The starting design is a 94-residue helical minibinder that sits against strands and loops of its target, a glycoside hydrolase family 97 C-terminal domain-containing protein from Streptomyces.

Target: PARHNAASDAGELGLAVLYESGVQNLSGTPESYDARPEARRFLERLPAAWDETRLLTGAPGTLAVLARRAGPRWFLGAIQAGPARTVEVPLRIGRGRWLVETVTDGPSGLRRETRPAHGGATLTLPVVADGGFAATACRWHPGRTSC

Starting binder: DDELFDYEELSNANDEEKAEAVAKLYAIAENGDEETVEDAAFAFMILLPREAYNEFASDLNKDSDDDDEDASVEKLKKIIKKYGKKMKKSFIKS

The predicted pose of the binder on its target:
Amino acid sequence: PARHNAASDAGELGLAVLYESGVQNLSGTPESYDARPEARRFLERLPAAWDETRLLTGAPGTLAVLARRAGPRWFLGAIQAGPARTVEVPLRIGRGRWLVETVTDGPSGLRRETRPAHGGATLTLPVVADGGFAATACRWHPGRTSC
Amino acid sequence: DDELFDYEELSNANDEEKAEAVAKLYAIAENGDEETVEDAAFAFMILLPREAYNEFASDLNKDSDDDDEDASVEKLKKIIKKYGKKMKKSFIKS
């Protein structure tokens, strides 16, 4: 999927959230996602439809970070134009205790990380040049370690 | 819902502030009700470095029965004590 789109691998996952019709607008085949388990994990969890959408942060033409909710879960997608940078994302998805699973572009491919976050936290995420990220947020309950 | 701690302040805490927060979490875990212990557990998760968080998460899942999707209050107290003791020993040695 490298040559026919401008987004990084994490950016393509972010586009699945940014596009209202999700997965069907992604480049690549289901078989190519089998070789990238973090991408498959994220895409398998995407809903067919969204209940709510919020713009978390952005700048016209250079950055868009959206959160979309389906039931108790929120999904974040981000795309940016320009050089590599750190993006600060206000997590405006509701009060309470959350787990956030992020997928970013790492040196060895997609990197999935899970961290706790309270409602109102600001996430700090690395974004490669002309890249993006994806994330899933779910309510934390004792014993829960992943979304 | 979780006003017991200023989570932004905890995220930015230095080592001495973290040690103080750990002491408060210990006290809450020993004497708190179920909801308070849950709040303390979440605050503790925010304090953990990334590597320790992964170990904590693994320990939590390793001891779970497949049919037991909820951690009991007692399981949470044991985990808080285990990792709190590790942090205290690390803080004292450094």
């Amino acid at each position: 999927p490298a040559r026919h789109n401008a987004a990084s691998d994490a950016g393509e996952l972010g586009l699945a959230v940014l596009y209202e019709s999700g997965v069907q607008n992604l480049s690549g085949t289901p078989e190519s996602y089998d070789a990238r388990p973090e991408a498959r994990r994220f895409l398998e969890r995407l809903p067919a439809a969204w209940d709510e959408t919020r713009l978390l942060t952005g700048a016209p033409g250079t950055l868009a970070v959206l959160a979309r909710r389906a039931g108790p879960r929120w999904f974040l997608g981000a795309i940016q134009a320009g050089p590599a940078r750190t993006v600060e994302v206000p997590l405006r998805i509701g009060r309470g205790r959350w787990l956030v699973e992020t997928v970013t572009d790492g040196p060895s491919g997609l990197r999935r990380e899970t961290r706790p976050a309270h409602g109102g936290a600001t996430l700090t995420l690395p974004v490669v040049a002309d890249g993006g990220f994806a994330a899933t947020a779910c309510r934390w309950h004792p014993g829960r370690t992943s979304c | 819902d979780d006003e017991l701690f200023d989570y932004e302040e905890l995220s930015n805490a230095n080592d001495e502030e973290k040690a103080e927060a750990v002491a408060k979490l210990y006290a809450i875990a020993e004497n708190g009700d179920e909801e308070t212990v849950e709040d303390a557990a979440f605050a503790f998760m925010i304090l953990l470095p990334r590597e320790a968080y992964n170990e904590f998460a693994s320990d939590l899942n390793k001891d779970s029965d497949d049919d037991d999707e909820d951690a009991s209050v007692e399981k949470l107290k044991k985990i808080i004590k285990k990792y709190g003791k590790k942090m205290k020993k690390s803080f004292i040695k450094s």

All structures and binding outcomes here are computed predictions, not measurements.

The binder's third helix places F42 among target residues R97, W98, P116, A117, H118 and W140, while E38 and D39 form salt bridges to R97. Its fourth helix reaches from the target's E113 and R115 to the loop around G143. Residues numbered 95 or higher below are the target's, and the rest are the binder's. Each variant is compared with its parent, the best design so far.

The first variant combines S11V and L60V. S11, in helix 1, has no lasting target contact, while L60, in helix 4, rests on G143. The pair is predicted to boost binding and is carried forward. The binder shifts, with V60 meeting both P142 and G143 and V11 grazing R115. E35 gains a salt bridge to R97, and R50 loses its bridge to E113. The shorter valine at 60 may fit the loop better, but neither change is tested alone.

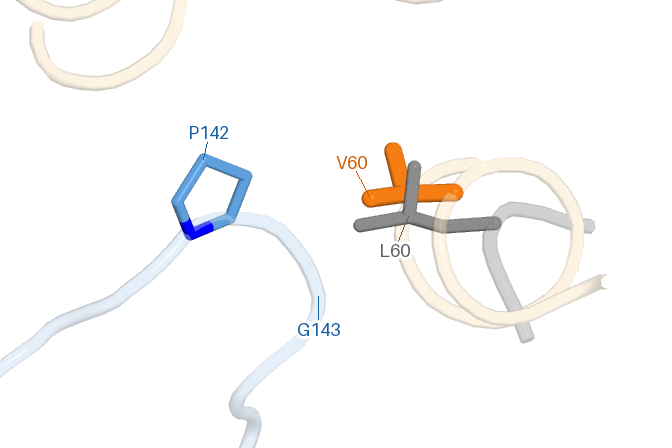
L60V beside target P142 and G143, with the old binder laid onto the new pose, the old side chain gray, the new one orange and target residues blue. Each close-up shows one of several predicted models, with close polar atoms joined by dashes; a bond that most other predictions lack is treated as absent in the text.

F42P replaces the helix 3 ring that lies against R97, W98, P116 through H118, and W140. The calculation strongly disfavors it and finds no reliable placement for the binder. Proline removes a broad packing surface and tends to disrupt helices, and both probably matter.

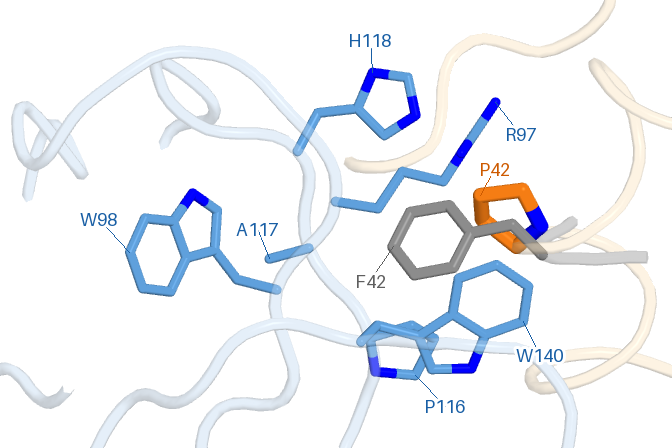
F42P laid onto the parent's pose, among target R97, W98, P116, H118 and W140.

Also in helix 3, E35W changes a glutamate that has a salt bridge and a backbone hydrogen bond to R97. This is predicted to diminish binding. No dependable pose emerges, but a likely cost is the charge pairing, which tryptophan cannot supply.

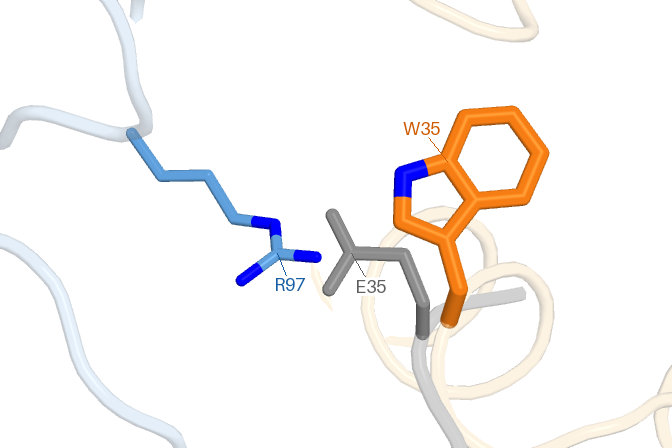
E35W laid onto the parent's pose, beside target R97.

E38Y and F42I come together, changing another salt-bridge partner of R97 and the central phenylalanine. The variant is predicted to diminish binding sharply, and its position on the target is uncertain. Isoleucine may be a poor substitute for a flat ring, though the lost charge at 38 could also contribute.

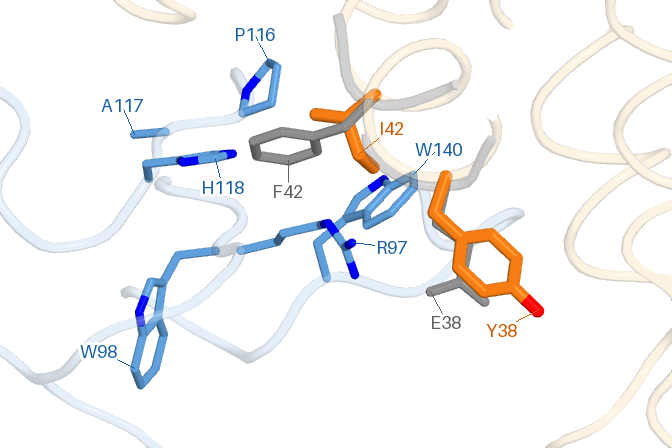
F42I and E38Y laid onto the parent's pose, near target R97, P116, H118 and W140.

D39E lengthens an acid paired with R97, while F42E puts an acid where the ring meets P116, W140 and their neighbors. The calculation strongly disfavors the combination and cannot settle on a pose. Burying a carboxylate in this largely nonpolar patch is the likelier problem.

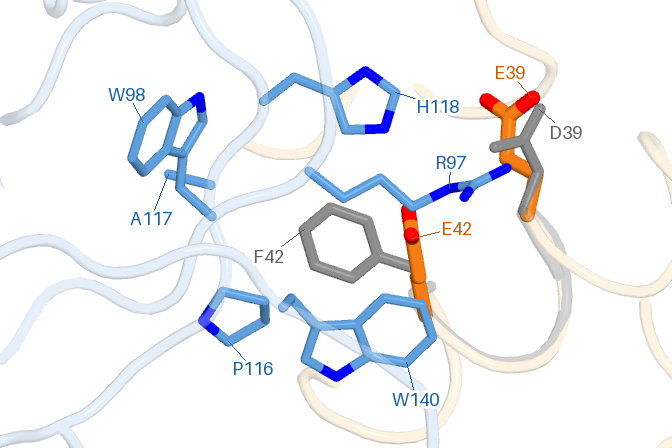
F42E and D39E laid onto the parent's pose, near target R97, W98, P116 and W140.

S72K changes a helix 5 serine that makes no consistent contact with the target. It is favored by the calculation and joins the parent. The lysine makes no consistent contact either. Elsewhere, R50 regains its bridge to E113 and lies against R115, despite their like charges. The contacts do not explain how position 72 brings this about.

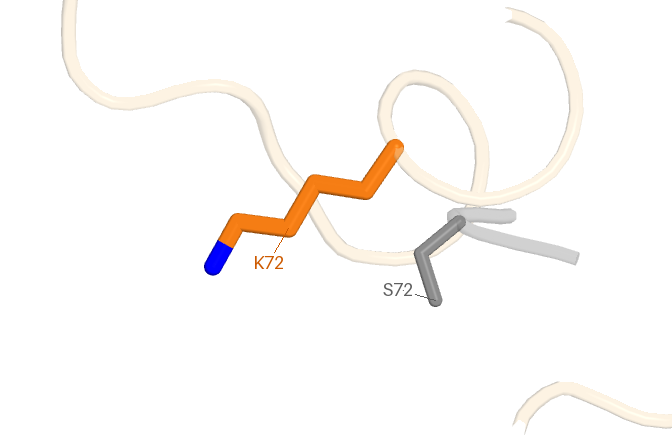
S72K, with no target residue close enough to draw.

E8K reverses the charge of a helix 1 residue that brushes H118, A121 and T122, and the accompanying E35Y removes a salt bridge to R97. Together they are predicted to diminish binding greatly, leaving no trustworthy pose. As with E35W, an aromatic replaces an acid facing arginine, which suggests the charge matters, although K8 may add its own penalty.

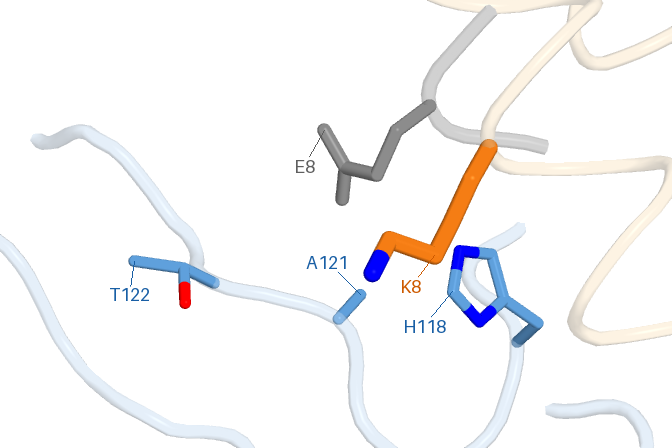
E8K near target H118, A121 and T122.

L76R changes the helix 5 leucine that rests on P142. The calculation strongly disfavors it, and the binder has no well-defined placement. A proline ring offers little to a charged group, so arginine probably pays for shedding water and gets little back.

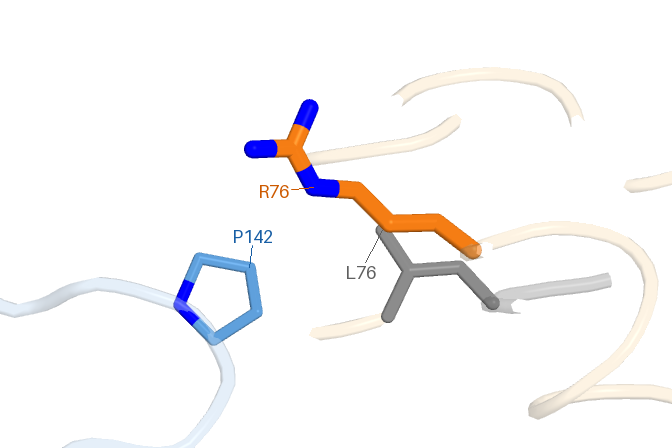
L76R beside target P142.

E8I is paired with N61V. E8 lightly touches the H118 region, and N61, in helix 4, sits against G143 and hydrogen bonds to its backbone. This variant is predicted to diminish binding substantially. I8 packs against H118 and V61 still meets G143, but the hydrogen bond is gone, Y7 leaves H118, and R50 leaves R115. The new nonpolar contact apparently cannot repay those losses.

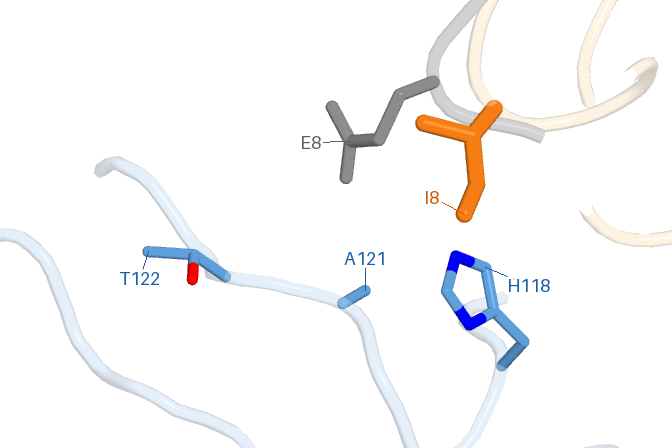
E8I near target H118, A121 and T122.

E8W and L76M change that same lightly engaged glutamate and the leucine on P142. The pair is heavily disfavored by the calculation. W8 lies against T122 and M76 keeps the P142 contact, so the contacts give no clear explanation. Bulk at 8 or extra flexibility at 76 could be responsible.

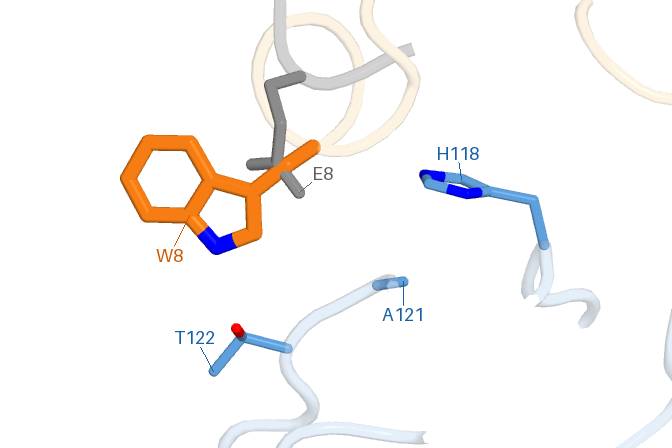
E8W near target H118, A121 and T122.

Next come I46L, R50N and D59Q. I46, in helix 3, only skims P116. In helix 4, R50 bridges to E113 but lies close to the positive R115, and D59 has no regular partner on the target. The set is predicted to boost binding, and all three changes are kept. L46 settles onto P116 and A117, N50 touches R115, and Q59 stays off the interface. E8 now packs against H118, and Y53 trades T145 for T114. Better packing at 46 and relief of repulsion at 50 plausibly outweigh the lost salt bridge, though their shares cannot be separated.

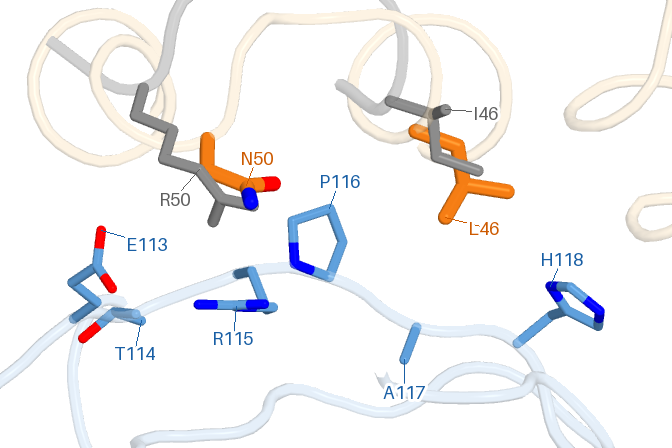
R50N and I46L along target residues E113 through H118.

A21H, D39E and D68T change a helix 2 alanine, an aspartate paired with R97, and a loop aspartate, respectively. Only D39 touches the target consistently. The calculation favors this variant, which becomes the parent. E39 keeps the salt bridge, while H21 and T68 remain unengaged. E38 loses its own bridge to R97, and the packing of E8 on H118 and N50 on R115 drops away, so the contacts do not account for the gain. D39E is at least tolerated here, which points to F42E as the trouble in their earlier pairing.

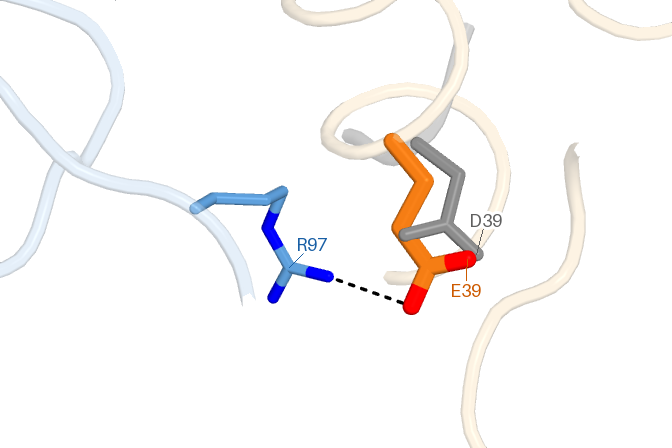
D39E beside target R97.

E38G, F42W and A57T alter the glutamate now resting on P142, the central ring, and a helix 4 alanine against T145. They are predicted to diminish binding severely, with no credible pose. Tryptophan may be too large, glycine may loosen helix 3, and threonine may crowd the target loop. Any of these could contribute.

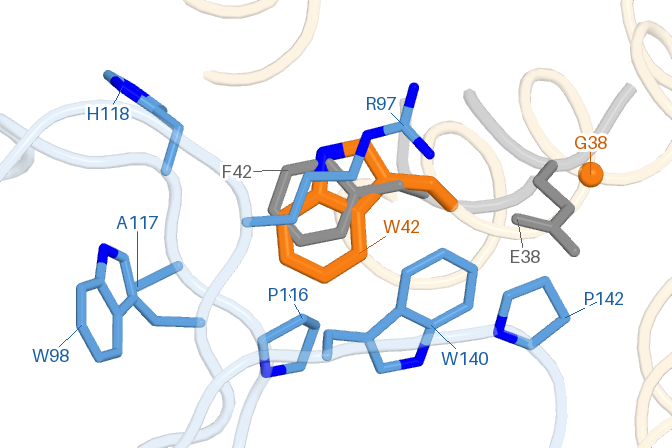
F42W and E38G near target R97, P116, H118, W140 and P142.

F42M and K72E replace the central ring and the helix 5 lysine, which by now touches G143. The calculation strongly disfavors the result. M42 reaches the same target residues as phenylalanine, but the binder shifts. E72 makes no lasting contact, E8 loses a hydrogen bond to H118, and Y53 leaves L99 and T114. A rigid ring may hold the binder in register better than a flexible chain does, although the charge reversal at 72 could also be at fault.

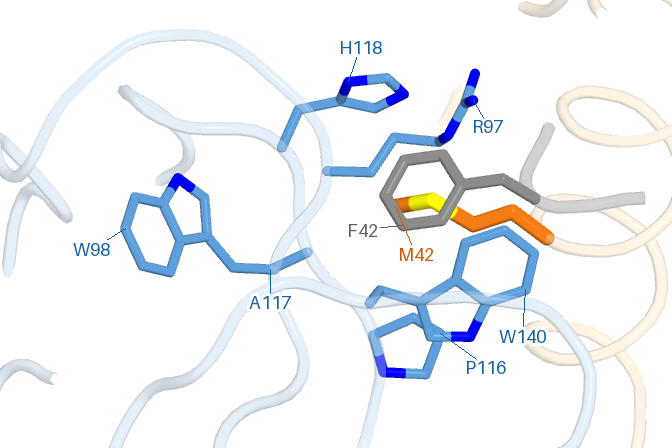
F42M among target R97, W98, P116, A117, H118 and W140.

E3S, Y7F and K93E are made together. E3, in the opening loop, forms a salt bridge with R95 and a hydrogen bond to the G96 backbone. Y7, in helix 1, lies against R97 and H118, and K93, in helix 5, has no steady partner. Predicted binding is essentially unchanged, so the parent stays. S3 lets go of the target, F7 retains only H118, and E93 remains unengaged. The lost contacts may be worth little, or the changes may offset one another.

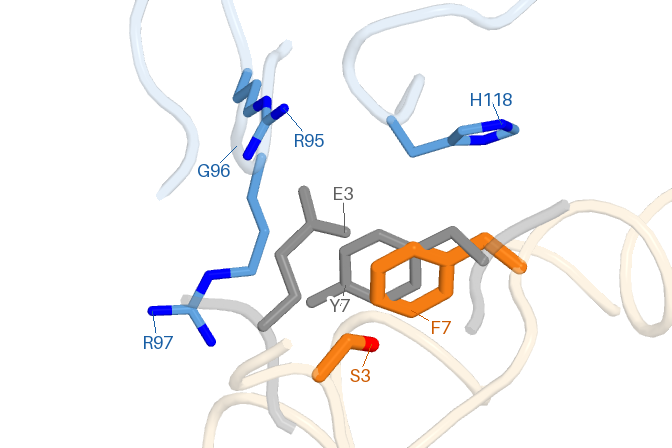
Y7F and E3S near target R95, G96, R97 and H118.

M45L changes a helix 3 methionine that sits on P116. It is predicted to boost binding and is kept. L45 touches both P116 and W140, and N50 returns to R115. Since this change comes alone, the gain belongs to it, probably because the branched, less flexible leucine fits more snugly between the proline and the tryptophan.

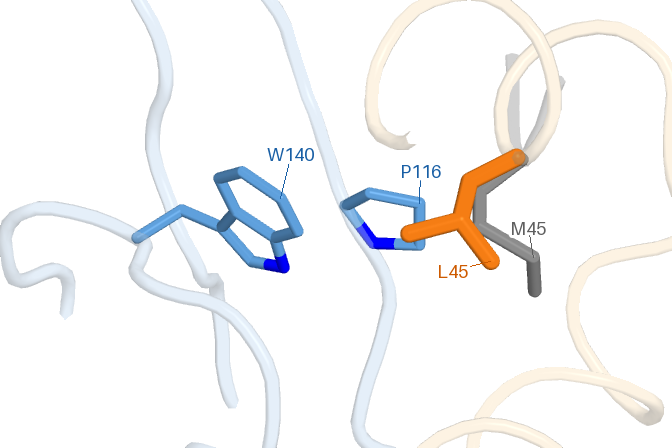
M45L beside target P116 and W140.

That variant is the best overall, and the calculation favors it strongly over the start, with a confidently modelled interface. It carries S11V, A21H, D39E, M45L, I46L, R50N, D59Q, L60V, D68T and S72K.

Final binder: DDELFDYEELVNANDEEKAEHVAKLYAIAENGDEETVEEAAFAFLLLLPNEAYNEFASQVNKDSDDDTEDAKVEKLKKIIKKYGKKMKKSFIKS

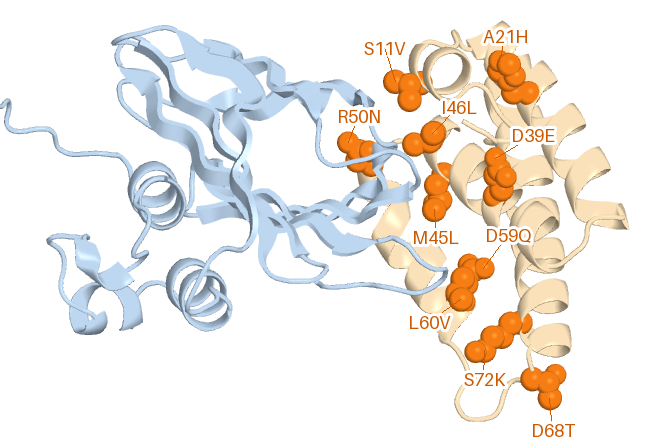
The final complex, with the target pale blue, the binder pale orange and side chains that differ from the start as orange spheres.

Against this target, the predictions favor a nonpolar center built on phenylalanine at binder position 42, covering R97, P116 through H118, and W140, with leucines at 45 and 46 beside it on P116. Every variant that replaces F42 is strongly disfavored, though only proline is tried alone. Y53, never varied, extends this center to L99 and T114 and hydrogen bonds to W140 and the R144 backbone. At the target's P142 and G143 loop, the favored design offers aliphatic side chains at 60 and 76 and an asparagine at 61 that can bond to the backbone.

Around the edge, the predictions favor acids near the target's R97, especially E35, and a neutral polar residue at 50 appears to suit R115. They argue against aromatics at 35, arginine at 76, and, less certainly, a charge in the central patch. They also support keeping E8, which ends up hydrogen bonded to H118, with the caveat that its replacements always come with another change.